# Fitting a helical minibinder to a bacterial globin

The chemical problem at this site is to cover greasy side chains without stranding the polar groups among them. The target, a globin from Alphaproteobacteria, presents tryptophan, methionine and leucine alongside exposed backbone and charged residues.

Target sequence: MTEQTPYERIGGEPVIRALVARFYALMDTLPAASACRAIHPPSLAQAEERLFWYLTGWLGGPPMFVERRGPPMLRRRHLHAPIAGPEIEGWLLCFRQAWAENVTDDALTKMVLPQIEGLAQHMRNRENIV

Starting binder, 81 residues: SSLYFKIRQLIALIIRFIILMMILRRLRRKKKETGGGDKEINNQIIVTKLKLKNVYEKMEYKVDEIVDVINGDDDDDDRRR

Structure prediction before any mutation:
């Protein structure tokens, strides 16, 4: 048995595309995600494509984000938007739900989701009580 | 703000990165010794690699932040815009 990447283990590109599409559909409709939605442009299409590129590489697939936009520098890229508790909570709510609907591997879920939460919290650039 | 505090934070991130790299090397050695089929070792490698990616992101930002402080670029950017 050869070592598998998380990308391969979840089912590769089709699963990540479904996950990211569902993630932004939830962001567009869930009231609990409204703070997160509000800091996005009217169209979510560009955000969807960029998250697809980033997650693909982060999970061990082709390094699409790096090839297209260079180093991620995620926090720097998010400094223009006000990100505090409500924005992060909405983001994670959408991500967890989209993940659960598209990924059935419980062991992988326990490995990946805590790292996603840490990455999302790293984007915070405002205090929770605003 | 305190340049010293930011440098101390970067050093802590570097130490964490080195520790995770050492753990990864140990896990890869164990994988080779056990023939590569141990699921728990493989899972620990996955988690360690994800942790390394996240620590590296934090290090890149901290370096960028320190450079901004040394150069005083925030004030210069405002005046030029």
């Amino acid at each position: 048995m050869t070592e598998q990447t998380p990308y391969e283990r979840i089912g590769g590109e089709p699963v990540i595309r479904a996950l990211v599409a569902r993630f932004y559909a939830l962001m567009d409709t869930l009231p609990a995600a409204s703070a997160c939605r509000a800091i996005h442009p009217p169209s979510l299409a560009q955000a969807e494509e960029r998250l697809f590129w980033y997650l693909t590489g982060w999970l061990g697939g082709p390094p699409m984000f790096v090839e297209r936009r260079g180093p991620p520098m995620l926090r720097r890229r998010h400094l223009h938007a006000p990100i505090a508790g409500p924005e992060i909570e909405g983001w994670l709510l959408c991500f967890r739900q989209a993940w659960a609907e598209n990924v059935t591997d419980d062991a992988l879920t326990k490995m990946v989701l805590p790292q996603i939460e840490g990455l999302a919290q790293h984007m915070r650039n405002r205090e929770n009580i605003v | 703000s305190s340049l010293y505090f930011k440098i101390r934070q970067l050093i802590a991130l570097i130490i964490r990165f080195i520790i995770l790299m050492m753990i990864l090397r140990r896990l890869r050695r164990k994988k080779k010794e056990t023939g590569g089929g141990d699921k728990e070792i493989n899972n620990q490698i996955i988690v360690t690699k994800l942790k390394l990616k996240n620590v590296y992101e934090k290090m890149e930002y901290k370096v960028d932040e320190i450079v901004d402080v040394i150069n005083g670029d925030d004030d210069d950017d405002d005046r030029r815009r």

All structures and binding effects here are computed, with no experimental measurements behind them.

The binder lays its second helix across the site. Its I46, V47 and L50 meet a hydrophobic patch formed by target P6, W58, M111 and V112. Farther along, binder N54 and E57 make hydrogen bonds, and D64 and D68 pair with target R76. Each variant changes the current lead, initially this design, and its replacements carry forward only if it becomes the lead.

## L50→V/Y61→L

Binder L50 rests against target W58, V112 and Q115, while Y61 hydrogen-bonds to target R75. Predicted affinity is much lower. The binder shifts, V50 misses V112, and L61 loses R75. Valine probably lacks reach, and leucine has no hydroxyl to offer.

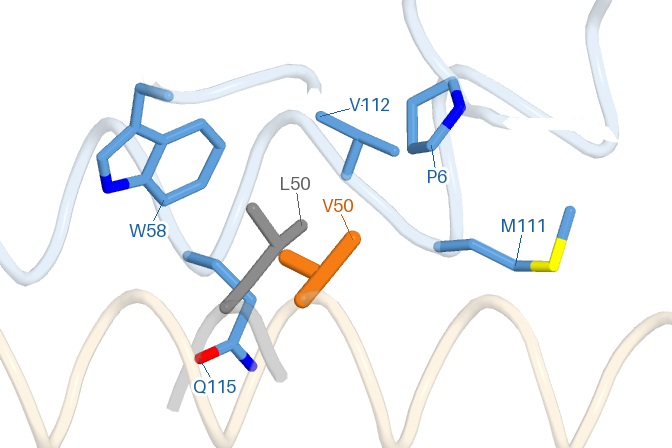
L50→V near target W58, V112 and Q115, with the old side chain gray, the new one orange and target residues blue. In every panel, a dashed line is a polar contact in that particular model; only those that persist from model to model count as bonds in the text.

## I45→Y/N54→I

Binder I45 grazes target E3; N54 hydrogen-bonds to target W58 and the Q115 backbone. The modelled interaction gets far weaker. Y45 finds no steady partner, and I54 touches both of asparagine's partners without bonding to them, plausibly leaving polar groups unsatisfied.

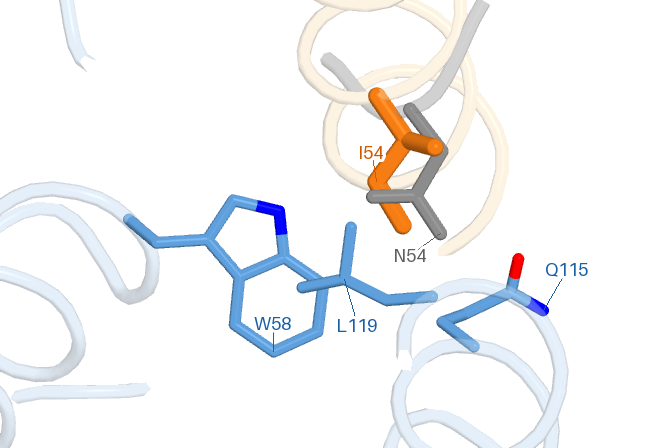
N54→I beside target W58, Q115 and L119.

## I41→V/K58→F

Binder I41 has no steady target contact, and K58 lies against target H122. This variant is predicted to bind better and becomes the current lead. V41 stays out of contact, F58 keeps H122, and binder Y61 now touches it too. An aromatic ring may suit the histidine better than lysine does, though the replacements are not tested separately.

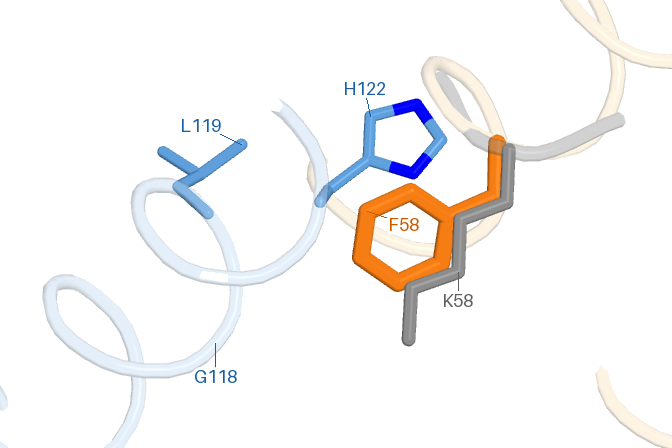
K58→F with target G118, L119 and H122.

## V47→W/D68→E

Binder V47 touches target M111, and D68 forms a salt bridge with target R76. The pair is expected to make a much weaker binder. No reliable pose emerges. Since glutamate preserves the charge, crowding by tryptophan is the likelier suspect.

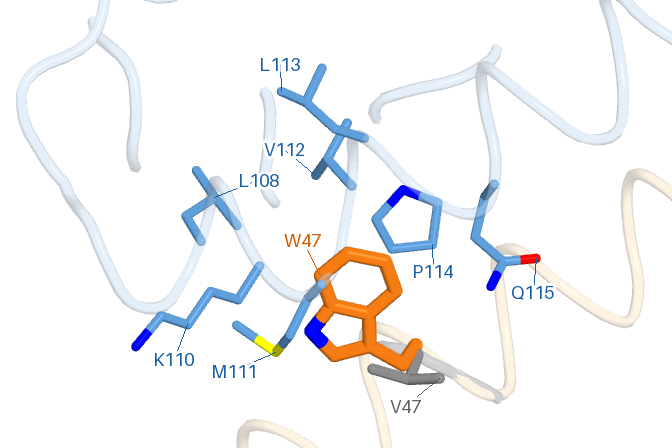
V47→W, overlaid on the earlier pose, near target M111, V112 and Q115.

## K51→I/Y61→R

Binder K51 leans on target Q115; Y61 contacts target R75, R76 and H122. Predicted affinity falls sharply. I51 keeps Q115, but R61 retains only H122, and several binder residues leave target M73. The neighboring target arginines may repel the added positive charge.

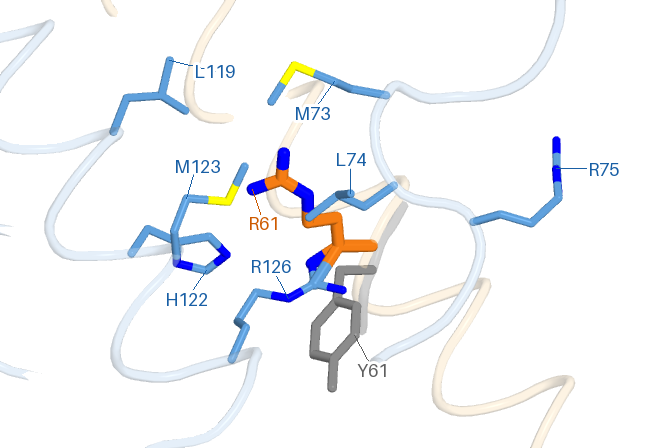
Y61→R among target M73, R75 and H122.

## K31→Y/L50→F/K51→S/D68→Q

Binder K31 and D68 form salt bridges with target E3 and R76, L50 sits in the hydrophobic patch, and K51 touches target Q115. The variant is predicted to bind far worse, and its placement is uncertain. Lost charge pairs or an oversized phenylalanine could be responsible.

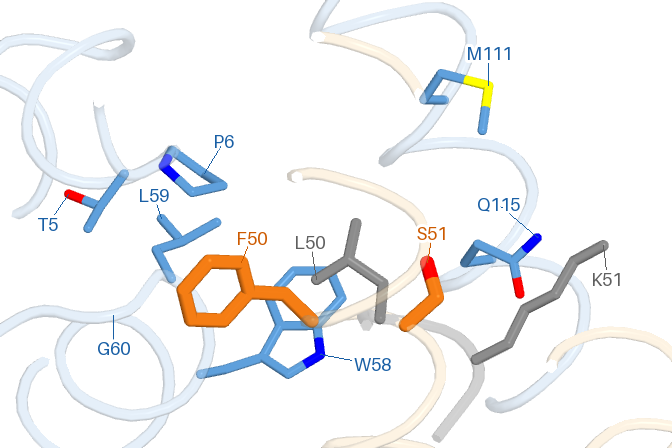
L50→F/K51→S near target P6, W58 and Q115.

## K51→L/E57→Q/F58→L/E60→I

Binder E57 hydrogen-bonds to the backbone of target M73 and L74, while K51, F58 and E60 touch target Q115, H122 and M73, respectively. The modelled interaction weakens greatly. Without a dependable pose, contacts cannot explain why, although losing the carboxylate at 57 may matter.

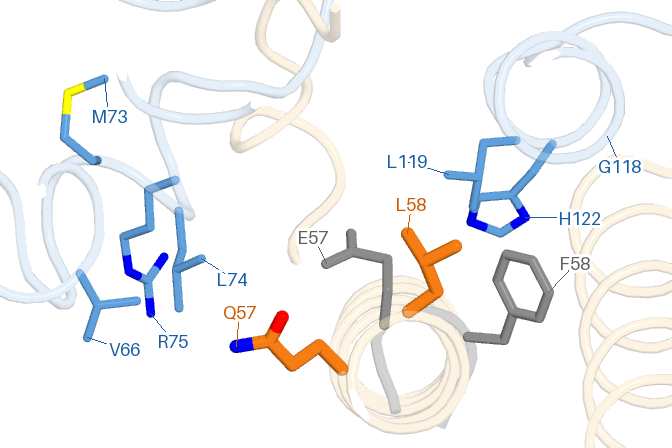
E57→Q/F58→L with target M73, L74 and H122.

## I46→M/V47→T/L50→V/E57→D

Binder I46, V47 and L50 cover the hydrophobic patch, and E57 holds the target backbone at M73 and L74. Predicted affinity is lower. In a shifted pose, M46 adds target Q4 and R9, while T47 and V50 keep their predecessors' partners. D57 bonds to target Y54 and W58 instead, suggesting that aspartate is too short for the original backbone site.

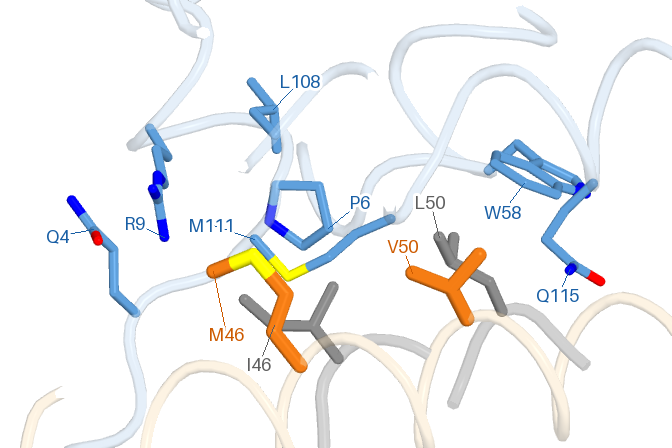
I46→M/L50→V near target P6, R9, W58 and M111.

## K49→W/K53→W/E57→I/D68→H

Binder K49 and D68 pair with target E3 and R76; K53 and E57 hydrogen-bond to target backbone at G57 and M73/L74. A much weaker binder is expected. The pose moves and all these polar links disappear. The tryptophans touch target W58, W49 only lightly, and I57 meets target Y54, apparently poor compensation.

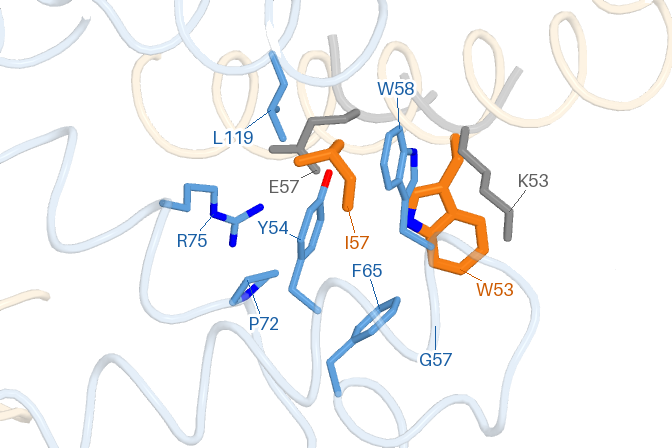
K53→W/E57→I around target Y54, G57 and W58.

## R28→M/V47→A/F58→M/E60→F

Binder R28 brushes target E3, while V47, F58 and E60 touch target M111, H122 and M73. This combination is predicted to bind much worse. A47 and M58 keep their partners, but M28 and F60 have no steady ones. Binder D64 also leaves M73, so looser packing may contribute.

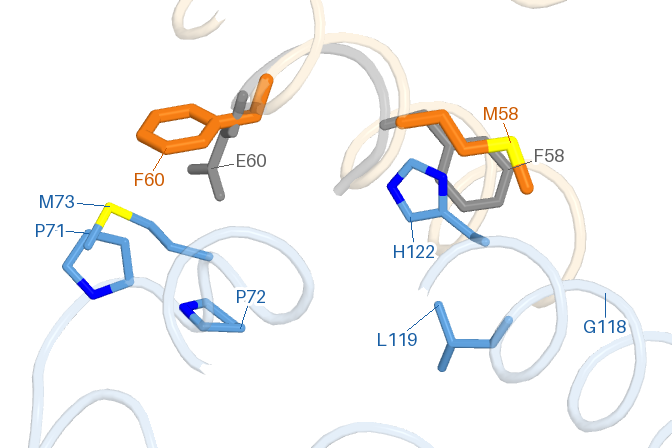
F58→M/E60→F with target M73, L119 and H122.

## L50→I/N54→D

Binder L50 and N54 both contact target W58, and N54 also bonds to the target Q115 backbone. Predicted affinity drops steeply, with no trustworthy pose. Both replacements preserve size, but isoleucine branches closer to the backbone and aspartate cannot donate a hydrogen bond to a carbonyl. Either could spoil the fit.

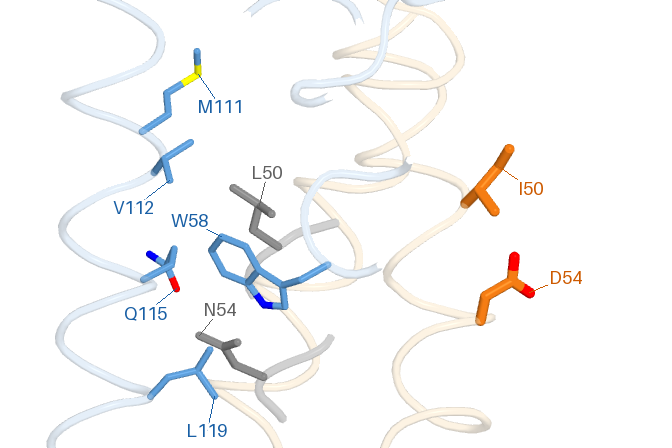
L50→I/N54→D, superimposed on the earlier pose, beside target W58 and Q115.

## K31→R/N43→P/K53→E/E60→L

Binder K31 pairs with target E3, N43 touches M111, K53 bonds to the G57 backbone, and E60 touches M73. The modelled interaction becomes much weaker, and the binder has no clear placement. Proline may disrupt the helix, and glutamate cannot replace lysine as a hydrogen-bond donor.

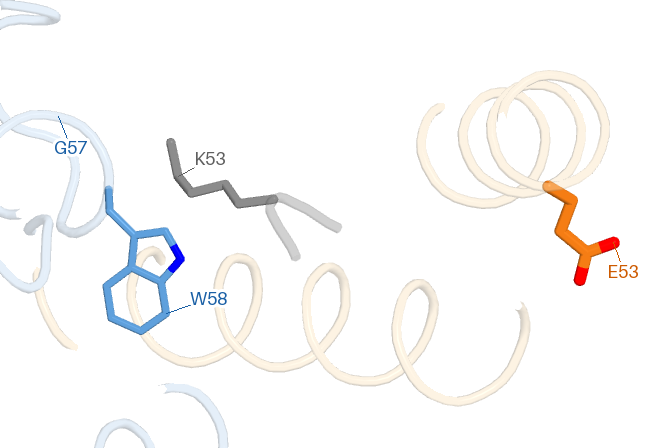
K53→E, placed on the earlier pose, next to target G57 and W58.

## V47→L/E57→R

Binder V47 sits on target M111, and E57 bonds to the target's M73/L74 backbone. The variant is expected to be a weaker binder. The pose shifts; L47 adds target Q115, but R57 only skims target Y54 and P72. Arginine probably cannot serve backbone groups that need an acceptor.

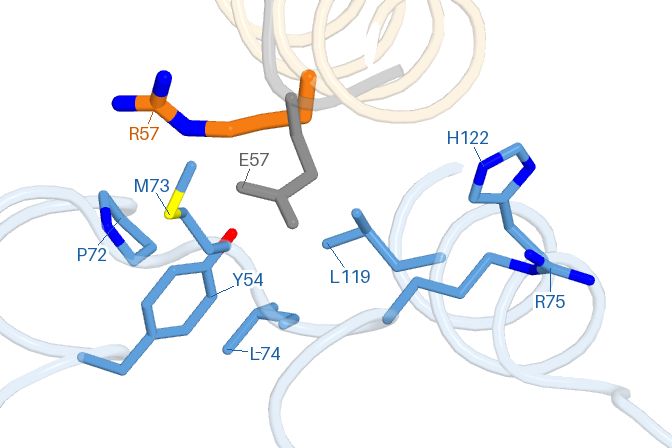
E57→R near target Y54, P72, M73 and L74.

## K39→R/I46→M/K62→A/R79→F

Binder I46 touches target P6 and M111; K39, K62 and R79 have no steady target contacts. Predicted affinity is higher, making this the current lead. M46 extends to target Q4, T5 and R9, and in the adjusted pose binder L50 gains P6 and F58 gains L119. A62 and F79 remain out of contact, R39 approaches the like-charged target R9, and binder K31 loses its salt bridge. Methionine's reach is a plausible explanation, but it is not isolated and also appeared in a variant with lower predicted affinity.

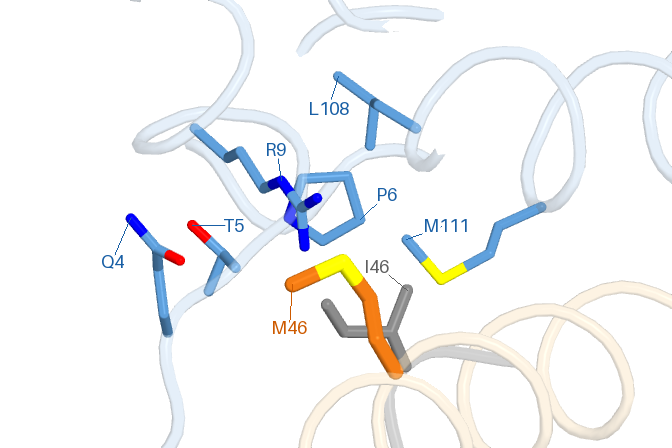
I46→M against target Q4, T5, P6, R9 and M111.

## M46→I/E60→W

Binder M46 spans the target's N-terminal residues and M111, while E60 touches target M73. The modelled interaction gets weaker. W60 adds target P71, but I46 gives up Q4, T5 and R9. This supports a role for methionine, though tryptophan may carry its own cost.

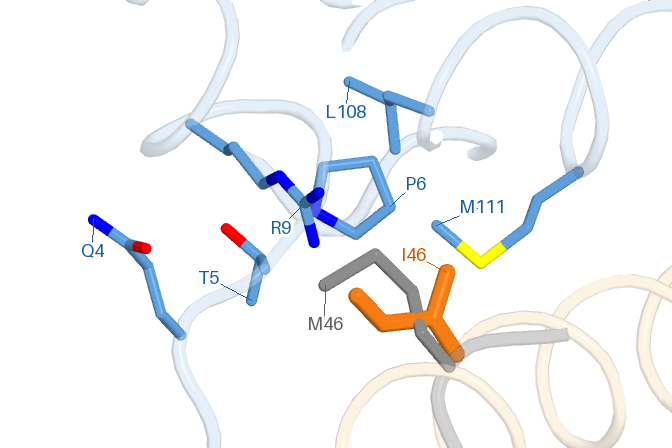
M46→I beside target Q4, P6, R9 and M111.

## N43→S/K51→I

Binder N43 hydrogen-bonds to target R9 and touches M111; K51 lies on target Q115. Binding is predicted to be far worse, and no convincing pose is found. Serine may fall short of R9, but I51 also featured in an earlier large setback, so the cause is unresolved.

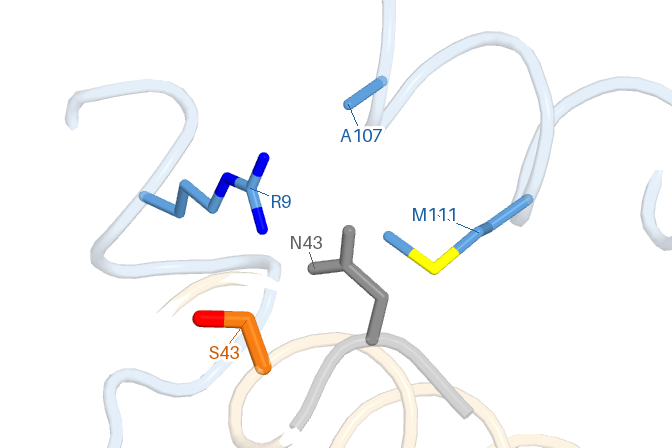
N43→S with target R9, A107 and M111.

## L50→I/K51→E/E57→M/E60→Q

Binder L50 contacts target P6, W58 and V112, K51 touches Q115, and E57 and E60 engage the target's M73/L74 stretch. Predicted affinity is much lower. As the binder shifts, I50 trades V112 for Q115, E51 keeps Q115, Q60 disengages, and M57 turns to target L119. Losing glutamate's backbone bonds is again a likely contributor.

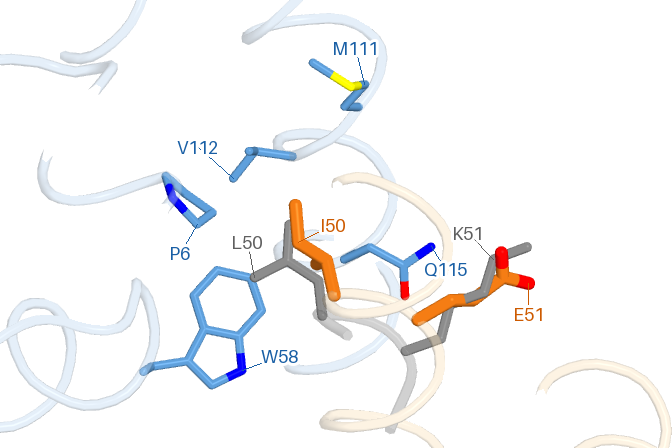
L50→I/K51→E near target W58, V112 and Q115.

## R28→K/Y61→T

Binder R28 forms a salt bridge with target E3; Y61 bonds to target R75 and touches R76 and H122. The result is expected to be a weaker binder. K28 disengages, and T61 touches only R75, without a hydrogen bond. New salt bridges from binder K31 to E3 and E65 to R75 apparently fail to make up for these losses.

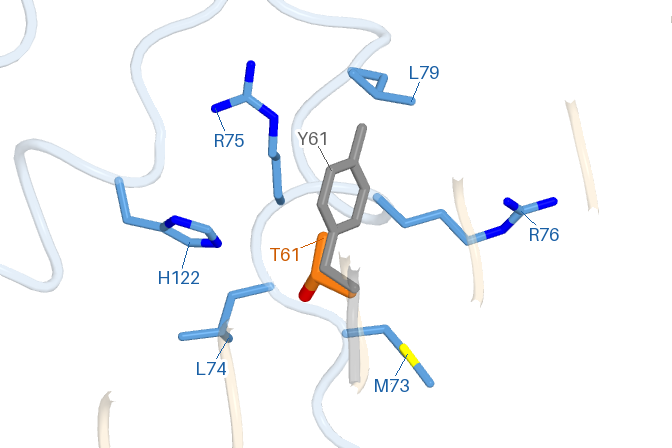
Y61→T among target R75, R76 and H122.

## What this target wants

The best design combines I41→V/K58→F with K39→R/I46→M/K62→A/R79→F. It is predicted to bind far better than the start, with a confidently modelled interface.

Final binder: SSLYFKIRQLIALIIRFIILMMILRRLRRKKKETGGGDREVNNQIMVTKLKLKNVYEFMEYAVDEIVDVINGDDDDDDFRR

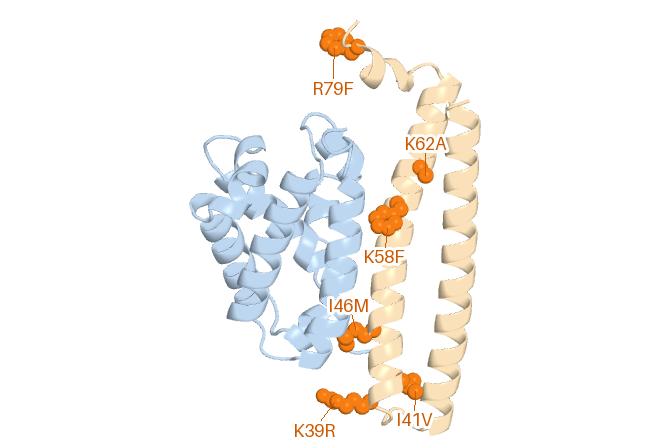
The final complex, with the target pale blue, the binder pale orange and side chains that differ from the start as orange spheres.

The predictions favor closely fitted hydrophobic side chains along the binder's second helix: methionine at 46 reaching from target Q4 to M111, valine at 47 on M111, and leucine at 50 against W58 and V112. They also favor aromatics near target H122, with phenylalanine at binder position 58 and tyrosine at 61, which additionally bonds to target R75.

Between these groups, the preferred residues are specific hydrogen-bonding partners. Binder N54 links target W58 to the Q115 backbone, K53 bonds to the G57 backbone, and E57 holds the M73/L74 backbone. Toward the edges, the favored design keeps binder N43 on target R9, K51 on Q115, basic residues near E3 and acidic residues near R76.

The predictions discourage trading these polar contacts for hydrophobic bulk, reshaping binder L50, shortening or neutralizing E57, and placing arginine at 57 or 61. Because every variant combines replacements, these preferences remain inferences about individual positions.